User: The target is an Hpt domain-containing protein from Geobacteraceae.

Target sequence: MKNAEKSDRIVVQVDAEIQEAIPFFLELRKKNIAEIMTALNDKDYDQVKRLGHNIKGSGGSYGFDEVSRIGLDLETAALEQNDNAMRNLTGELEDYLARVEIVYV

Starting nanobody, numbered sequentially along the chain: QVQLQESGGGLVQPGGSLRLSCAASGFTFSLYSMRWYRQAPGEEREFVAFISILGGYTNYADSVKGRFTISRDNGKNTLYLQMNSLKPEDTAVYFCVATDLDFNLSWGQGTQVTVSS

Backbone model:
């Protein structure tokens, strides 16, 4: 993943035993961002809810609790049909994934 | 091919305001998140502001929060930075930065902002 400036990084410690899975996990989250944007453009909030649910469930297994929090909030915002909240949370995920730096331990 | 051109820099007194613009071409501007960075002489580049692809989420460095506002006009392919209450420590070259879907950064040429009494 190409990085932003080092002073803006969000450090996430990840178990080295799962190192090979992390690029795939991050790629899926990037695809989720594009999928959410398409769903929002179509006002398909059921799809945003499903995507949020999947994102919520994904982060804990890899040590990405902030991803899981965003996923939960996306799911909640979709149930409330809160378009502005869904757009803001998608932007937060964009920012997080662009800034994350993984340290394997 | 991503092309970013900043403008609007200049010399301003402390407490003054400037509005920077960044004209974008060669890519679909509405599909990119955008950032401002700055660099003072002898310093590392410093994050200033972020705006999401959809424009609803923004984030700022603590040093500029409440004084600077990032915005975008996708109809004009233009990114803006409104800088109010400028201080001498805001003196730097300011860079427009585009982030693609793979999070690769593309940098503009920069515009000089000088805050001096």
């Amino acid at each position: 993943m190409k990085n932003a400036e080092k002073s803006d990084r969000i450090v996430v410690q990840v178990d080295a035993e799962i190192q090979e899975a992390i690029p795939f996990f991050l790629e899926l989250r990037k695809k989720n961002i594009a999928e959410i944007m398409t769903a929002l453009n179509d006002k398909d909030y059921d799809q945003v809810k499903r995507l949020g649910h999947n994102i919520k469930g994904s982060g804990g297994s890899y040590g990405f609790d902030e991803v899981s929090r965003i996923g939960l909030d996306l799911e909640t915002a979709a149930l409330e049909q809160n378009d502005n909240a869904m757009r803001n949370l998608t932007g937060e995920l964009e920012d997080y994934l662009a800034r994350v730096e993984i340290v394997y331990v | 091919q991503v092309q970013l051109q900043e403008s609007g820099g200049g010399l301003v007194q402390p407490g003054g305001s400037l509005r920077l613009s960044c004209a974008a071409s060669g890519f679909t501007f509405s599909l990119y998140s955008m950032r401002w960075y700055r660099q003072a002489p002898g310093e590392e580049r410093e994050f200033v502001a972020f705006i999401s692809i959809l424009g609803g989420y923004t984030n700022y460095a603590d040093s500029v929060k409440g004084r600077f506002t990032i915005s975008r006009d996708n109809g004009k392919n233009t990114l803006y930075l409104q800088m109010n209450s400028l201080k001498p420590e805001d003196t730097a070259v300011y860079f427009c930065v585009a982030t693609d879907l793979d999070f690769n950064l593309s940098w503009g040429q920069g515009t000089q902002v000088t805050v001096s009494s």

Advisor: All structures and binding effects here are computed, and none of these binders has been made or tested.

User: The first trial mutates the binder's phenylalanine 50 to arginine, in CDR2. What happens?

Advisor: Predicted binding is weaker, so the starting design remains the parent. Phe50 rests against the target's Asp95. Arginine forms salt bridges with Asp8 and Asp95, but also sits near the target's positive Arg99. Repulsion and the lost ring may outweigh the gains.

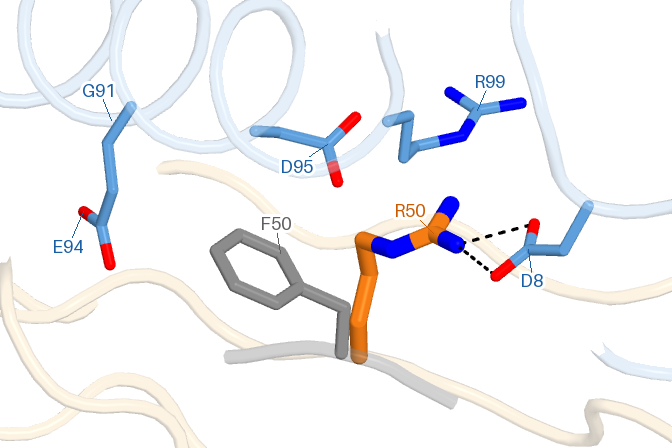
Phenylalanine 50 to arginine near Asp8, Asp95 and Arg99, with the old side chain gray, the new one orange and target residues blue. The close-ups each come from a single predicted structure, whose polar contacts are dashed; a bond that most other predictions lack is treated as absent in the text.

User: What about arginine 35 to tyrosine, in CDR1?

Advisor: It is far less likely to bind, by the model, which cannot place it reliably. Arg35 only grazes the target's Asp95 and Ala98, so contacts explain little, though a positive charge may suit the acidic surroundings.

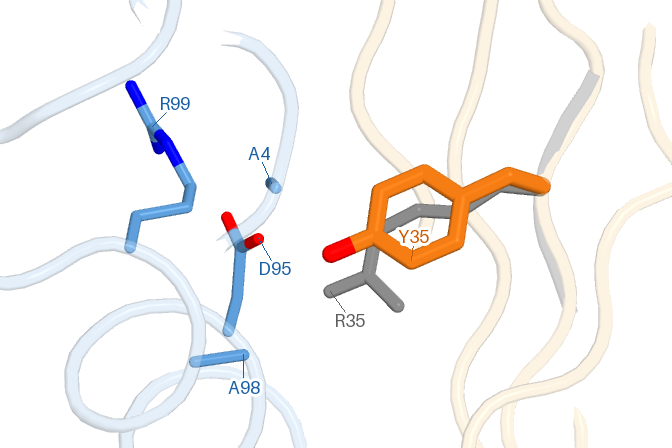
Arginine 35 to tyrosine, overlaid on the parent's pose near target Asp95 and Ala98.

User: And isoleucine 53 to phenylalanine, leucine 54 to serine and aspartate 102 to glycine together?

Advisor: They come out behind in the prediction. The pose shifts, and Phe53 keeps the target's Met37 but loses isoleucine's backbone hydrogen bond to Glu94. Ser54 gives up Met37 and hydrogen-bonds to Asn88. Gly102 removes a negative charge near the target's Glu27, but the individual effects cannot be separated.

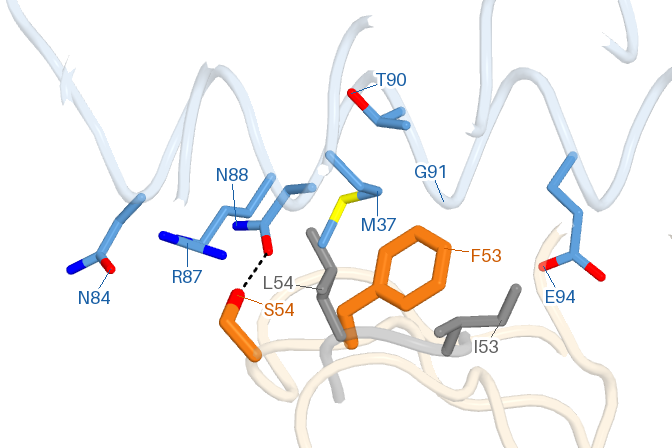
Isoleucine 53 to phenylalanine and leucine 54 to serine, near target Met37, Asn88 and Glu94.

User: How does isoleucine 53 to leucine fare alone?

Advisor: It is a much poorer predicted binder, with no dependable pose. Ile53 nestles against the target's Met37 and Glu94. Leucine is equally large and hydrophobic but branches differently, suggesting that exact shape matters.

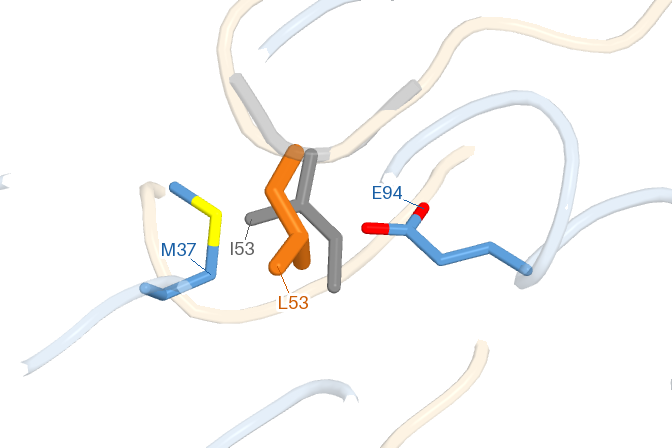
Isoleucine 53 to leucine beside target Met37 and Glu94.

User: Next come serine 52 to histidine, leucine 54 to tryptophan and asparagine 104 to valine.

Advisor: Predicted binding is far weaker, and the placement is uncertain. Ser52 lies against the target's Gly91 and Leu54 against Met37 and Arg87, while Asn104 has no steady contact. The larger rings may crowd the interface, though neither is tried alone.

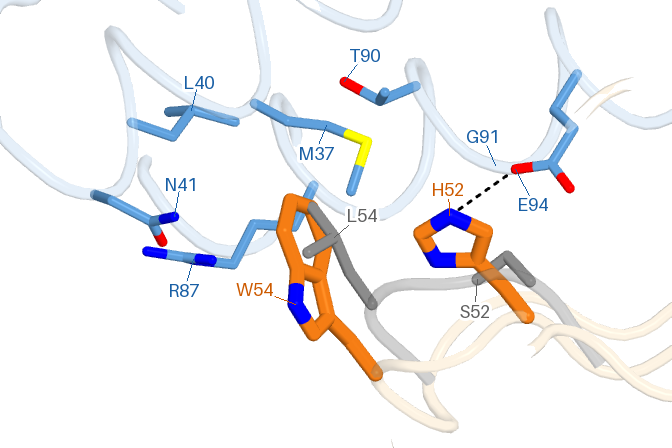
Serine 52 to histidine and leucine 54 to tryptophan, near target Met37, Arg87 and Gly91.

User: What does tyrosine 57 to lysine do?

Advisor: The variant falls far behind in the prediction and has no convincing pose. Tyr57 covers the target's Asn88, Gly91, Glu92 and Asp95. Despite the nearby acids, a flexible positive chain apparently cannot replace that flat ring.

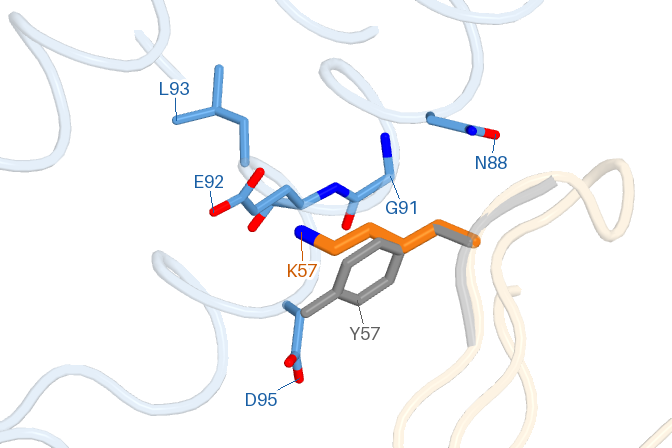
Tyrosine 57 to lysine, overlaid on the parent's pose near target Gly91, Glu92 and Asp95.

User: Now phenylalanine 50 to leucine, isoleucine 53 to tryptophan and phenylalanine 103 to tyrosine?

Advisor: By the model, this is much less likely to bind, and no pose is trustworthy. It alters the contacts with the target's Asp95 and Met37, plus Phe103's fit against Lys30, Leu97 and Ala98. Any of these could be responsible.

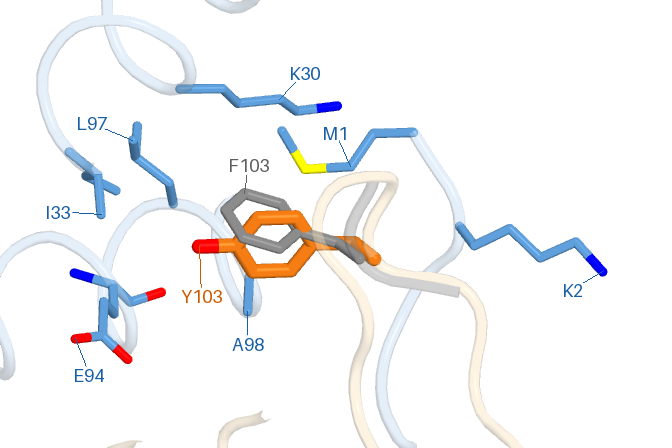
Phenylalanine 103 to tyrosine, overlaid on the parent's pose near target Lys30, Leu97 and Ala98.

User: And tyrosine 57 to valine?

Advisor: It is predicted to bind far more weakly, without a reliable pose. Valine is probably too short to cover the target helix around Gly91 as tyrosine does.

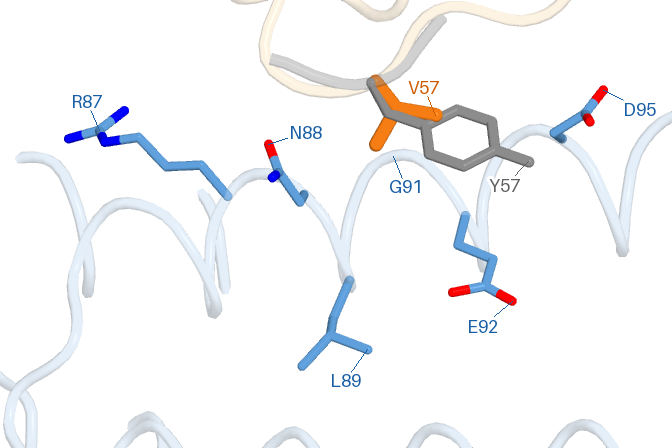
Tyrosine 57 to valine, overlaid on the parent's pose near target Asn88, Gly91 and Asp95.

User: What about glycine 56 to histidine, in CDR2?

Advisor: Predicted binding is stronger, and this becomes the parent. Gly56 only brushes the target's Asn88. Histidine lies against Asn84, Arg87 and Asn88, with a backbone hydrogen bond to Asn88, so the ring seems to fill unused surface.

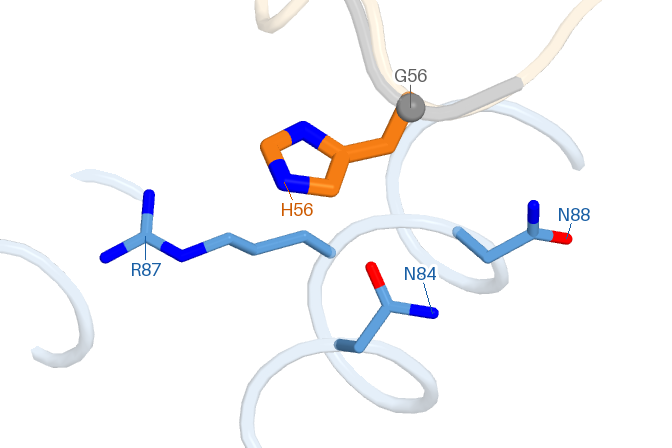
Glycine 56 to histidine beside target Asn84, Arg87 and Asn88.

User: Then phenylalanine 50 to leucine, histidine 56 to tyrosine and tyrosine 57 to arginine?

Advisor: The combination is a far poorer predicted binder, with an unresolved pose. Losing Tyr57's cover over the target's Gly91 is a plausible cause, given the earlier trials, but this says little about tyrosine at position 56.

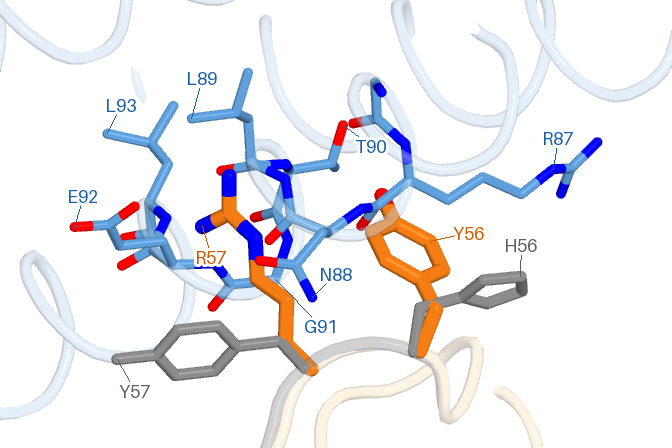
Histidine 56 to tyrosine and tyrosine 57 to arginine, overlaid on the parent's pose near target Arg87, Asn88 and Gly91.

User: How about arginine 35 to lysine, histidine 56 to phenylalanine and asparagine 104 to lysine?

Advisor: This comes out ahead in the prediction, and all three mutations carry forward. The parent's Arg35 forms a salt bridge with the target's Asp95, whereas Lys35 pairs with Asp8, and Tyr57 gains a hydrogen bond to Asp95. Phe56 keeps histidine's contacts, and Lys104 makes no lasting ones. No single mutation can take the credit.

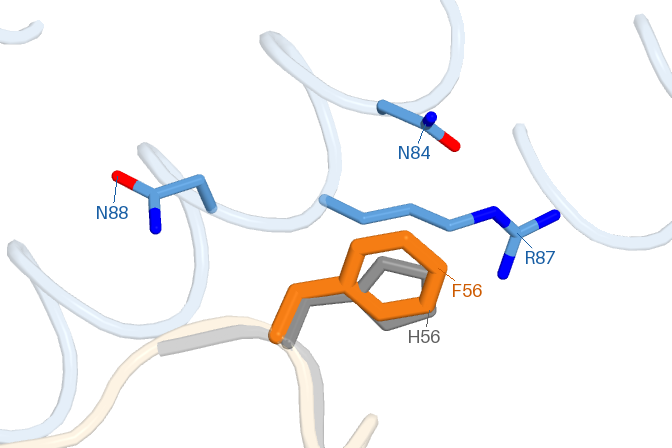
Histidine 56 to phenylalanine beside target Asn84, Arg87 and Asn88.

User: What happens with leucine 54 to tyrosine?

Advisor: Predicted binding is much weaker. Tyrosine keeps leucine's contacts with the target's Met37 and Arg87 and adds a hydrogen bond to Asn41, but the binder's Tyr57 loses touch with Asn88. Extra bulk may disturb the loop, although the contacts hardly explain so large a drop.

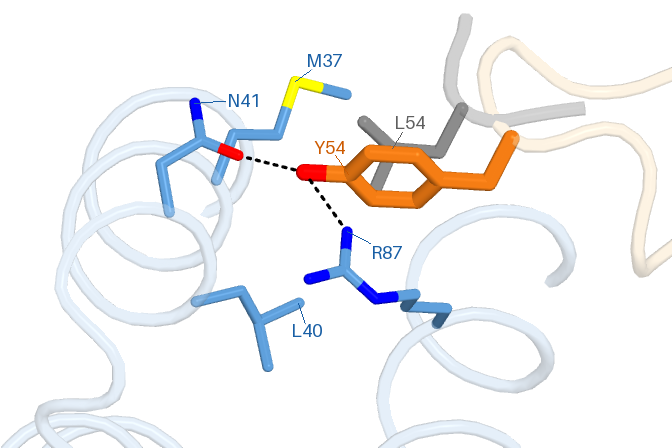
Leucine 54 to tyrosine near target Met37, Asn41 and Arg87.

User: And leucine 101 to glutamine, in CDR3?

Advisor: The model makes it far less likely to bind. In the parent, Leu101 leans on the target's Ile33 and Ala34, while glutamine merely skims Lys30. A polar amide probably suits that hydrophobic patch poorly.

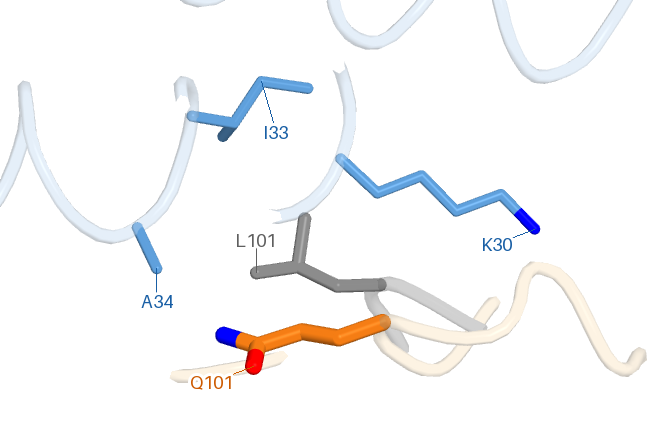
Leucine 101 to glutamine near target Lys30, Ile33 and Ala34.

User: What about serine 52 to lysine?

Advisor: It lands far behind in the prediction, with no credible pose. Ser52 sits directly against the target's Gly91, where there is probably little room for a long side chain.

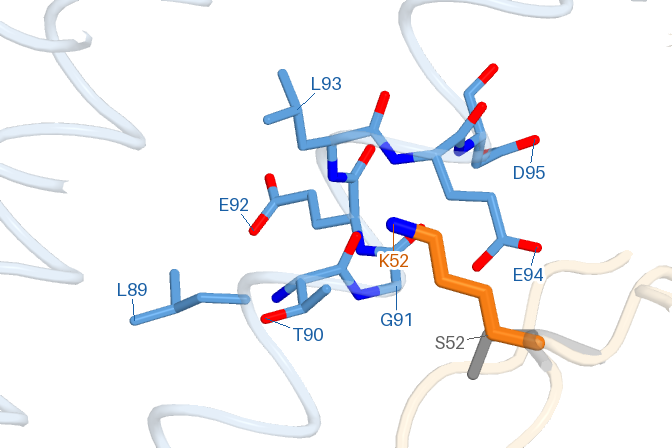
Serine 52 to lysine, overlaid on the parent's pose near target Gly91 and Glu94.

User: How does phenylalanine 50 to leucine do by itself?

Advisor: It is predicted to bind more weakly. The parent's Phe50 touches the target's Glu94 and Asp95, but leucine keeps only Asp95, and the pose moves. As arginine also falls short, the broad ring seems to matter.

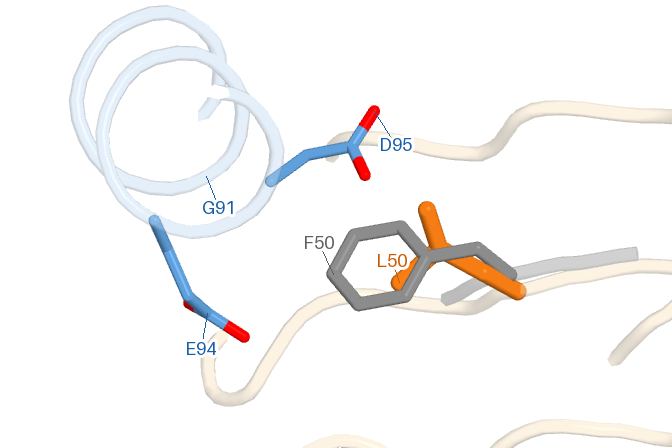
Phenylalanine 50 to leucine beside target Glu94 and Asp95.

User: And tyrosine 57 to valine, on the current parent?

Advisor: Again it is a much poorer predicted binder that cannot be placed with confidence. Valine lacks both the ring and the hydroxyl of Tyr57, which now also hydrogen-bonds to the target's Asp95.

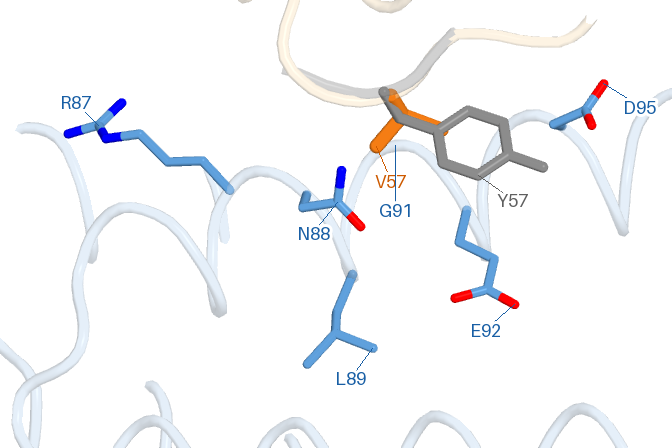
Tyrosine 57 to valine, overlaid on the parent's pose near target Gly91, Glu92 and Asp95.

User: What about threonine 99 to leucine, in CDR3?

Advisor: This is predicted to bind more tightly and becomes the parent. Thr99 has no steady target contact, and leucine only grazes the target's Ala98, so the contacts leave the gain largely unexplained.

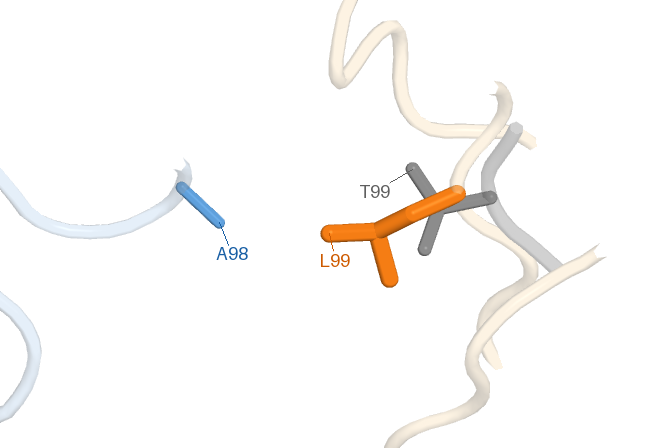
Threonine 99 to leucine near target Ala98.

User: Which design is best overall?

Advisor: The latest parent, carrying Lys35, Phe56, Leu99 and Lys104. It is a far better predicted binder than the start, with a confidently modelled interface.

Its sequence is: QVQLQESGGGLVQPGGSLRLSCAASGFTFSLYSMKWYRQAPGEEREFVAFISILGFYTNYADSVKGRFTISRDNGKNTLYLQMNSLKPEDTAVYFCVALDLDFKLSWGQGTQVTVSS

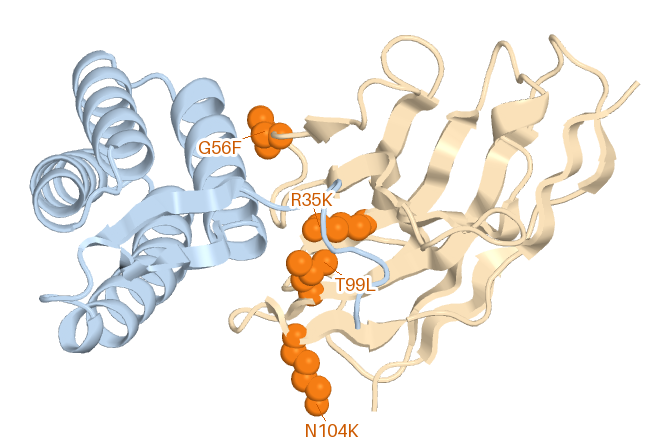
The final complex, with the target pale blue, the binder pale orange and side chains that differ from the start as orange spheres.

User: What does this target want from a binder?

Advisor: The predictions favor a CDR2 fitted closely to the target's helix from Asn84 to Asp95. That means aromatic Phe50 and Tyr57 by Asp95, small Ser52 against Gly91, and a ring at position 56 over Asn84, Arg87 and Asn88. The binder's Ile53 and Leu54 supply compact hydrophobic contacts with the target's Met37.

Around this core, the binder's Lys35, Tyr37 and Phe47 meet the target's Asp8, and Asn59 hydrogen-bonds to Asp95. In CDR3, Phe103 sits against the target's Lys30, Leu97 and Ala98. Leucine is favored at binder positions 99 and 101, though neither is a firm contact in the final model.

The predictions argue against bulk at binder positions 52 and 54, reshaping Ile53, tyrosine at 35 and glutamine at 101. They also discourage trading the rings at 50 and 57 for aliphatic or positive side chains, even with target acids nearby.